The target was a DUF3990 domain-containing protein from Clostridium, possibly a single domain of the full protein.

Target sequence: MDNEKRTFIGYHGTDYEGAQCILKFKNFNLSSNDNEWLGTGIYFFIDKNKNKAITNAHKWTKNYKHFKFYRILKSVITIDSNKILDFDNEILRDLYHEYRHKKVEDTKKRGIDIETNKIKFDCQVINDICDTLGFLASKQQRYISVLEDKGVPNSEIPNCTILCARNNNLIDKNSIKVQKGGSNYG

The binder was a 68-residue minibinder that started as: MTESERIDQELLDSILYREIMAEVLAAFAGRAKDPRAHAALVAEVAKIHRQVEENLREYRRRNGLPDS

Modelled complex:
Amino acid sequence: MDNEKRTFIGYHGTDYEGAQCILKFKNFNLSSNDNEWLGTGIYFFIDKNKNKAITNAHKWTKNYKHFKFYRILKSVITIDSNKILDFDNEILRDLYHEYRHKKVEDTKKRGIDIETNKIKFDCQVINDICDTLGFLASKQQRYISVLEDKGVPNSEIPNCTILCARNNNLIDKNSIKVQKGGSNYG
Amino acid sequence: MTESERIDQELLDSILYREIMAEVLAAFAGRAKDPRAHAALVAEVAKIHRQVEENLREYRRRNGLPDS
């Protein structure tokens, strides 16, 4: 299998101080295992409609993170295609679920308590898979309710595409720039 | 938890989830119809087993335990 590369334009929502650190050091902070379901890494909205991706990143800072002053950073991310755990791929979805089920079975057989927080458990599963098989990123289409206006019912149809880049080397440091910023409360 | 205990726990966790993954991939290999896909899955299982053996040796070394 040839080692072809994929390039994504990603939009990362952060607070003002976070953006200043990223821009100064050209380096993102990786997420913790406890808080993000696609594993440890740097999270980007990568929707092909640019305005949608920017809007999703902004709504994340406002409706989920509740940042007073926000920045949306644009970045170019390049990854070997065979190093992406891409859940649009049915084989990789099957692998995820079979591993997940087996992890539960084996953990129970050993008398060990299974993580009960769904986000933390999914994070562990993704990290296990990526660490074992050498994936550098995970990618998912998903419905995220905080990206919609209040009162819009939830849907099974995705409203965003997310890429979790597992290290900073995937990001073109010279591409990082402020796409949008402002105040969420005024 | 001490740094030494944390390293040991990480080695044991890594062994466990790699063994789980090897079992899952072996099952995929058993279902593979394409001989190239089968060979690739078998090779990956072997690679994972080598990673498990490396981690077991390191765990034993750190804890003064004999090889197997």

The site was a helical surface where the target's L95, Y99, I129, T132 and L133 lay among charged residues, including E98, K102, K103, D106, R110, D128 and D131. The binder's first helix ran along it, with the second helix at its edge. All structures and binding outcomes here were computed, and none was tested by experiment. Each variant was compared with the parent sequence, the best design up to that point.

## Variant 1: V24L + I48K

Predicted binding under V24L + I48K was severely impaired. The binder's V24 had rested against the target's E98 and K102, and I48, on the second helix, against the target's T132. The variant could not be placed reliably, so its contacts were unknown. Leucine may have crowded the interface, or lysine may have put a charge where a nonpolar group fitted. The parent sequence was kept.

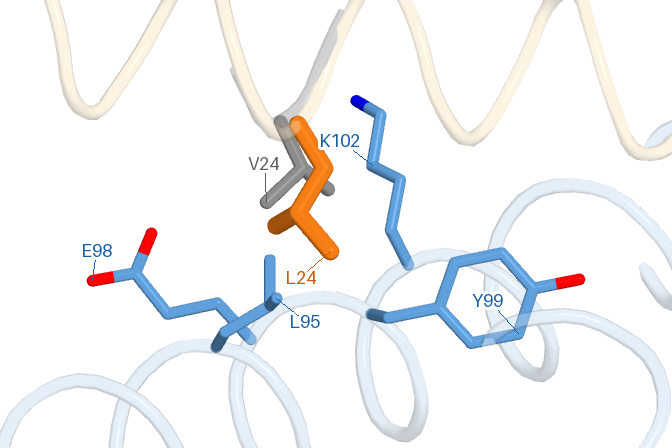
V24L laid onto the parent's pose near target L95, E98, Y99 and K102, with the old side chain gray, the new one orange and target residues blue. In every panel, a dashed line is a polar contact in that particular model; the discussion ignores those that don't recur across predictions.

## Variant 2: I20V + Q51L

With I20V + Q51L, modelled binding suffered, and neither replacement was kept. The binder's I20 had nestled among the target's Y99, K102, K103 and D106, while Q51 only grazed the target's T132. Valine is one carbon shorter than isoleucine and may have filled that space less well, but with an uncertain pose and paired replacements the cause stayed open.

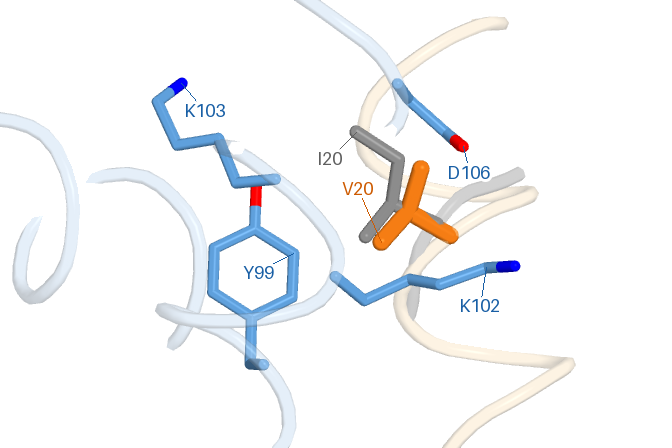
I20V with target Y99, K102, K103 and D106.

## Variant 3: L16Q + I20T

For this binder, L16Q + I20T was predicted to be roughly binding-neutral. Glutamine kept the contact that the binder's L16 had made with the target's R110 and added a hydrogen bond to it. Threonine at binder position 20 stayed against the target's Y99 and K102, lost K103, and hydrogen-bonded to D106. The polar bonds may have offset the lost nonpolar surface. The parent sequence stood.

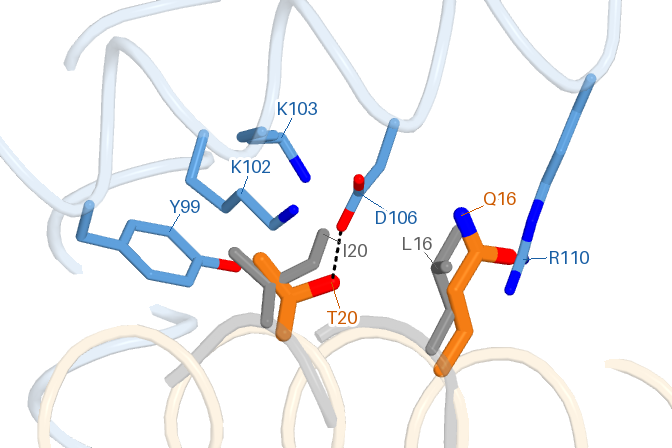
L16Q + I20T with target Y99, K102, K103, D106 and R110.

## Variant 4: L16R + L41Y

Computed binding under L16R + L41Y was improved, and the variant became the parent sequence. Where the binder's L16 had only leaned on the target's R110, arginine also formed a salt bridge with D106 and a hydrogen bond with T107, at the cost of bringing its positive charge near R110. On the binder's second helix, L41 had made no lasting contact, and tyrosine just brushed the target's I91. The contacts pointed toward arginine as the larger contributor, though it was not tested alone.

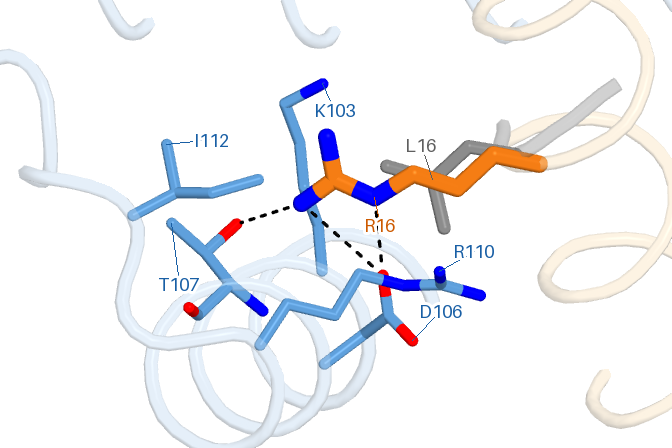
L16R with target K103, D106, T107, R110 and I112.

## Variant 5: D13N

With D13N, predicted binding was essentially unaffected. Neither aspartate nor asparagine at this first-helix position of the binder engaged the target consistently, so the charge there seemed to matter little. The binder's I20 picked up contact with the target's K103, without evident benefit. The replacement was not carried forward.

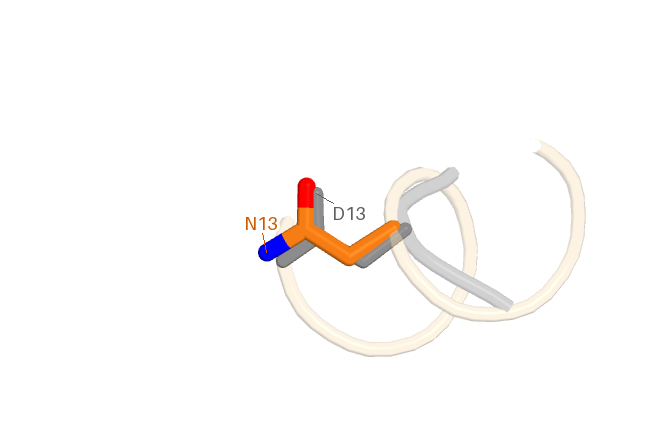
D13N, with no target residue near enough to be drawn.

## Variant 6: F28M + I48H

In the model, F28M + I48H hindered binding. The ring of the binder's F28 had spanned the target's D94, L95 and E98, whereas methionine reached only L95. Histidine at binder position 48 still met the target's T132. Elsewhere, the binder's Y17 lost contact with the target's D131, R18 lost its hydrogen bond to that residue's backbone, and R16 came near the target's like-charged K103. These scattered changes suggested a poorer seating of the first helix. Both replacements were dropped.

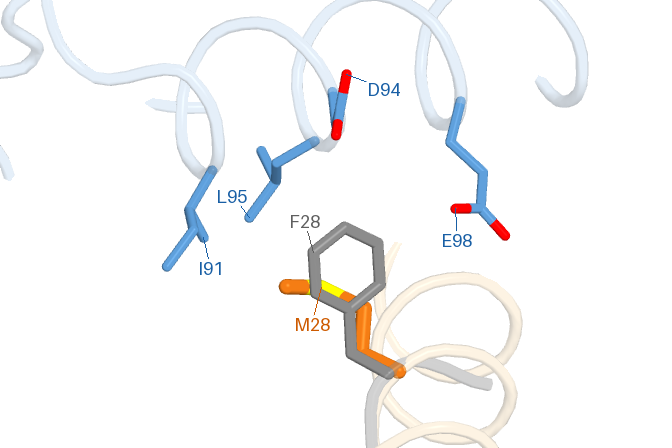
F28M with target I91, D94, L95 and E98.

## Variant 7: I20E + E23Y

Predicted binding under I20E + E23Y was badly impaired, and the parent sequence remained. The binder's I20 had lain against the target's Y99, K102 and D106, with the binder's E23 also against K102. No dependable pose emerged. Glutamate at position 20 may have been repelled by the target's D106, and tyrosine removed a negative charge from beside K102, but the two effects could not be separated.

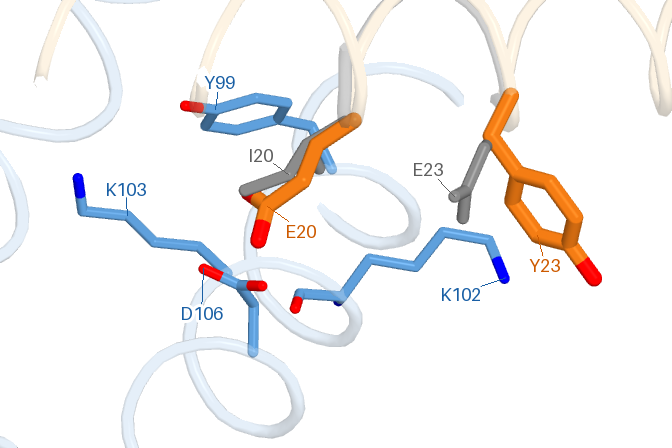
I20E + E23Y laid onto the parent's pose, with target Y99, K102, K103 and D106.

## Variant 8: F28K

With F28K, modelled binding improved, giving a new parent sequence. Lysine gave up the binder's phenylalanine contacts with the target's D94 and L95, but lay along E98 and formed a salt bridge with it. The binder's Y17 also gained a hydrogen bond to the target's D131, and I20 met the target's K103, while V24 lost touch with the target's Y99. This lone replacement suggested that the acidic end of the site was better served by a complementary charge than by an aromatic ring.

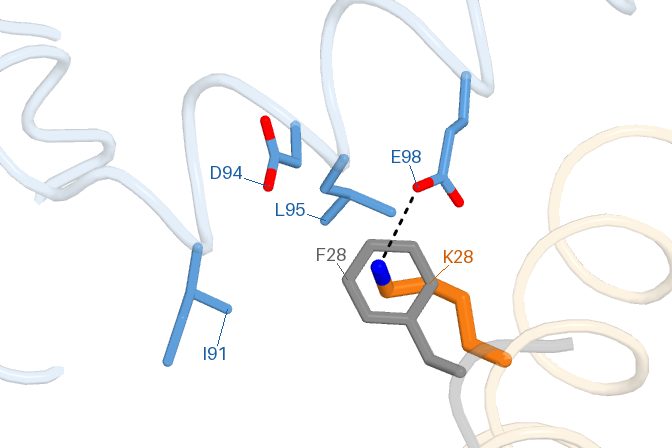
F28K with target I91, D94, L95 and E98.

## Variant 9: R18A + I48V

For this binder, R18A + I48V was computed to be about binding-neutral and was not adopted. The binder's R18 had hydrogen-bonded to the backbone of the target's D131 and rested on T132; alanine only skimmed T132. Valine at binder position 48 kept isoleucine's contact with T132. The binder's Y17 also lost its hold on D131. The contacts did not explain why these losses cost so little.

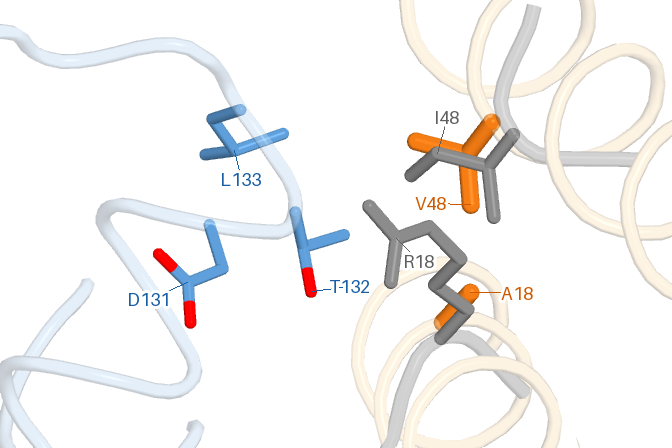
R18A + I48V with target D131, T132 and L133.

## Variant 10: I20L + E44R

Binding under I20L + E44R was predicted to be greatly impaired. The binder's I20 had sat among the target's Y99, K102, K103 and D106, and E44, on the second helix, against the target's L133. The variant's position on the target was too uncertain to read. Leucine's different branching may have fitted poorly, or the charge reversal at position 44 may have been responsible. Neither was retained.

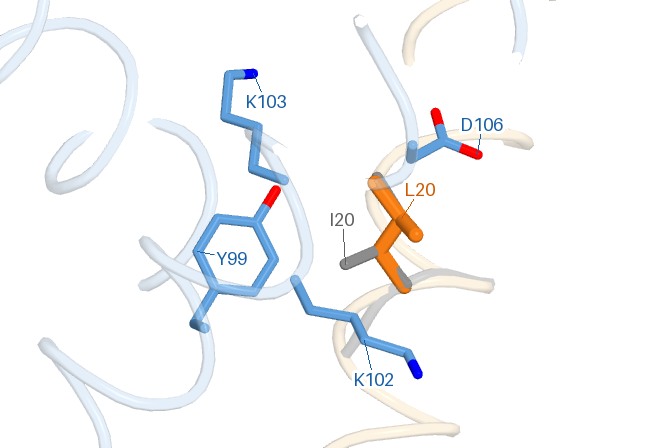
I20L laid onto the parent's pose, with target Y99, K102, K103 and D106.

## Variant 11: R18D + M21F

With R18D + M21F, computed binding suffered heavily, and the parent sequence was kept. The binder's M21 had reached into the largely nonpolar patch of the target's Y99, I129, T132 and L133, while the binder's R18 bonded to the backbone of D131. No trustworthy arrangement was found. A rigid ring may not have fitted where flexible methionine did, and aspartate would have brought a negative charge toward the target's acidic D131.

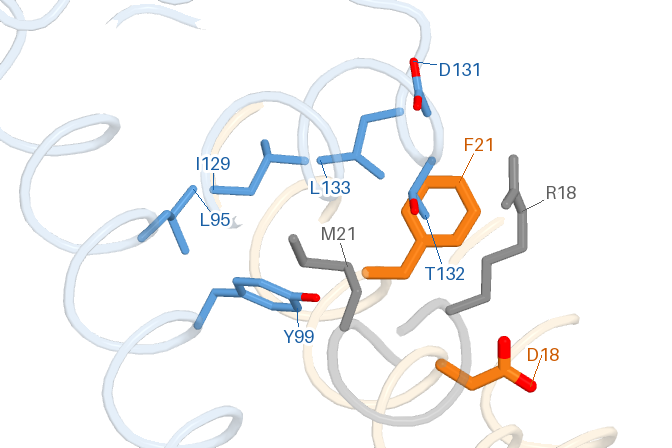
R18D + M21F with target L95, Y99, I129, D131, T132 and L133.

## Variant 12: R16D

In the model, R16D strongly hindered binding and was discarded. The binder's arginine had bonded to the target's D106 and T107 despite the nearby positive charges of K103 and R110. Aspartate formed a salt bridge with R110 instead, but lost the earlier bonds, and the binder shifted on the target. A short acidic side chain probably suited the neighborhood of D106 poorly, even with R110 as a partner.

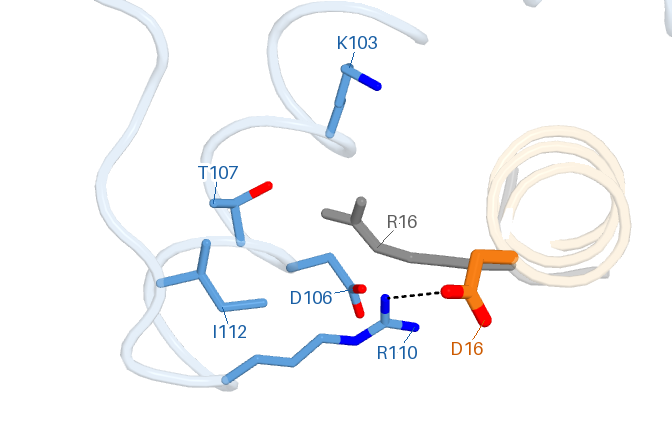
R16D with target K103, D106, T107, R110 and I112.

## Variant 13: Y17A + A27G

Predicted binding under Y17A + A27G was improved, and both replacements entered the parent sequence. The binder's Y17 had lain against the target's D128 and hydrogen-bonded to D131; alanine touched only D128. Binder position 27 had no persistent contact before or after. Meanwhile the binder's M21 reached the target's L95 and V24 regained Y99, although I48 left T132. Removing the bulky ring may have let the first helix settle closer to the nonpolar patch, but glycine's share was unknown.

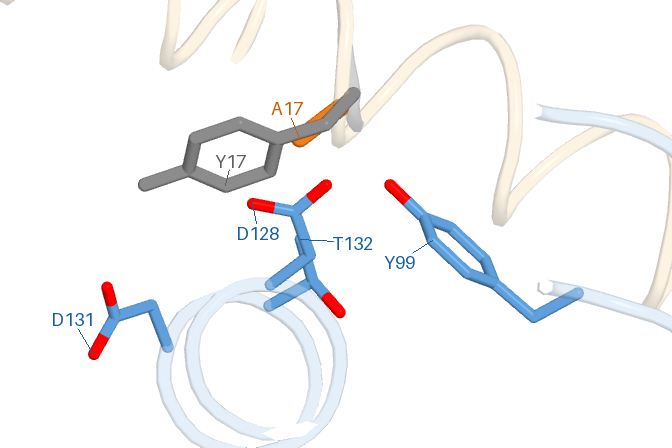
Y17A with target Y99, D128, D131 and T132.

## Variant 14: A17K + K28V

With A17K + K28V, modelled binding suffered. Lysine at binder position 17 kept alanine's contact with the target's D128, reached T132 and formed a salt bridge with D131. Valine at binder position 28 gave up the salt bridge to the target's E98 and hardly reached it. The binder's M21 also lost the target's L95. The new charge pair apparently did not repay these losses, and the parent sequence stood.

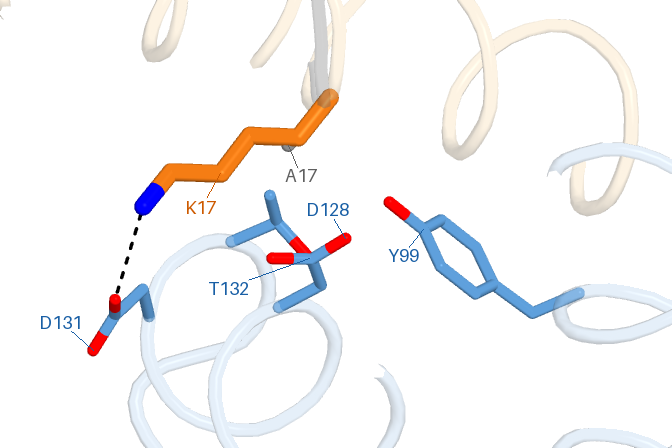
A17K with target Y99, D128, D131 and T132.

## Variant 15: M21L

For this binder, M21L was predicted to hinder binding and was not kept. Leucine retained the target's Y99, T132 and L133 but missed L95 and I129, which methionine had reached. The binder's I48 gained contact with the target's T132 and L133, but R16 lost its hydrogen bond to T107 and V24 lost Y99. The patch seemed to need methionine's length and flexibility as well as its hydrophobicity.

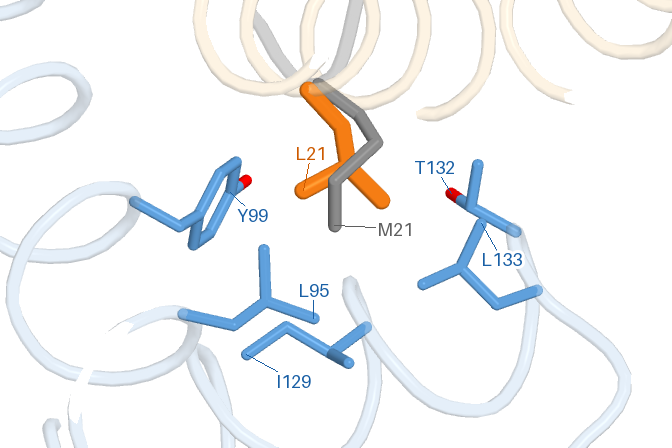
M21L with target L95, Y99, I129, T132 and L133.

## Variant 16: R18T

Computed binding under R18T was impaired, so the parent sequence remained. Threonine lost the hydrogen bond from the binder's R18 to the backbone of the target's D131 and made only glancing contact with T132. Alanine had lost the same bond with little effect, albeit alongside I48V and in an earlier parent, so that loss was not a full explanation. Threonine's weaker preference for helices may have contributed.

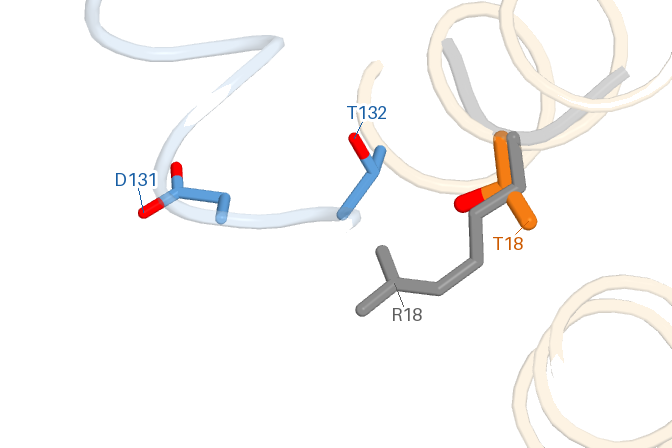
R18T with target D131 and T132.

## The resulting design

The best design was variant 13, carrying L16R + Y17A + A27G + F28K + L41Y. Its predicted binding was far better than that of the starting design, and its interface was modelled with confidence.

Final sequence: MTESERIDQELLDSIRAREIMAEVLAGKAGRAKDPRAHAAYVAEVAKIHRQVEENLREYRRRNGLPDS

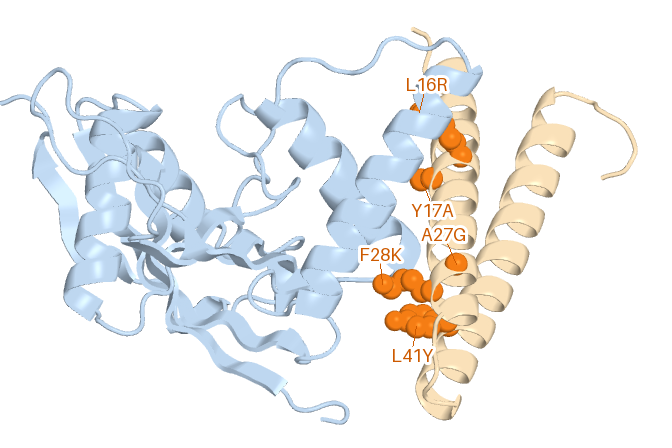
The whole final complex, with the target pale blue, the binder pale orange and side chains that differ from the start as orange spheres.

## What the target wanted

The predictions favored a first helix with a nonpolar middle and basic residues on either side. In the middle, the binder's M21 reached across the target's L95, Y99, I129, T132 and L133, flanked by the binder's I20 and V24 against Y99 and K102. On one side, the binder's R16 paired with the target's D106 and T107. On the other, the binder's K28 and R31 paired with the target's E98. A small residue at binder position 17 appeared to suit this fit, and R18 was preferable to threonine beside the target's D131. The second helix contributed little direct contact, chiefly E44 against the target's L133.

The clearest things to avoid, each tested alone, were aspartate at binder position 16, leucine at 21 and threonine at 18. Paired replacements also counseled caution with phenylalanine at 21, leucine at 24, and valine, leucine or glutamate at 20, although threonine at 20 was tolerated alongside L16Q. A new salt bridge was not enough by itself: the favored designs combined charge pairing with a well-seated nonpolar middle.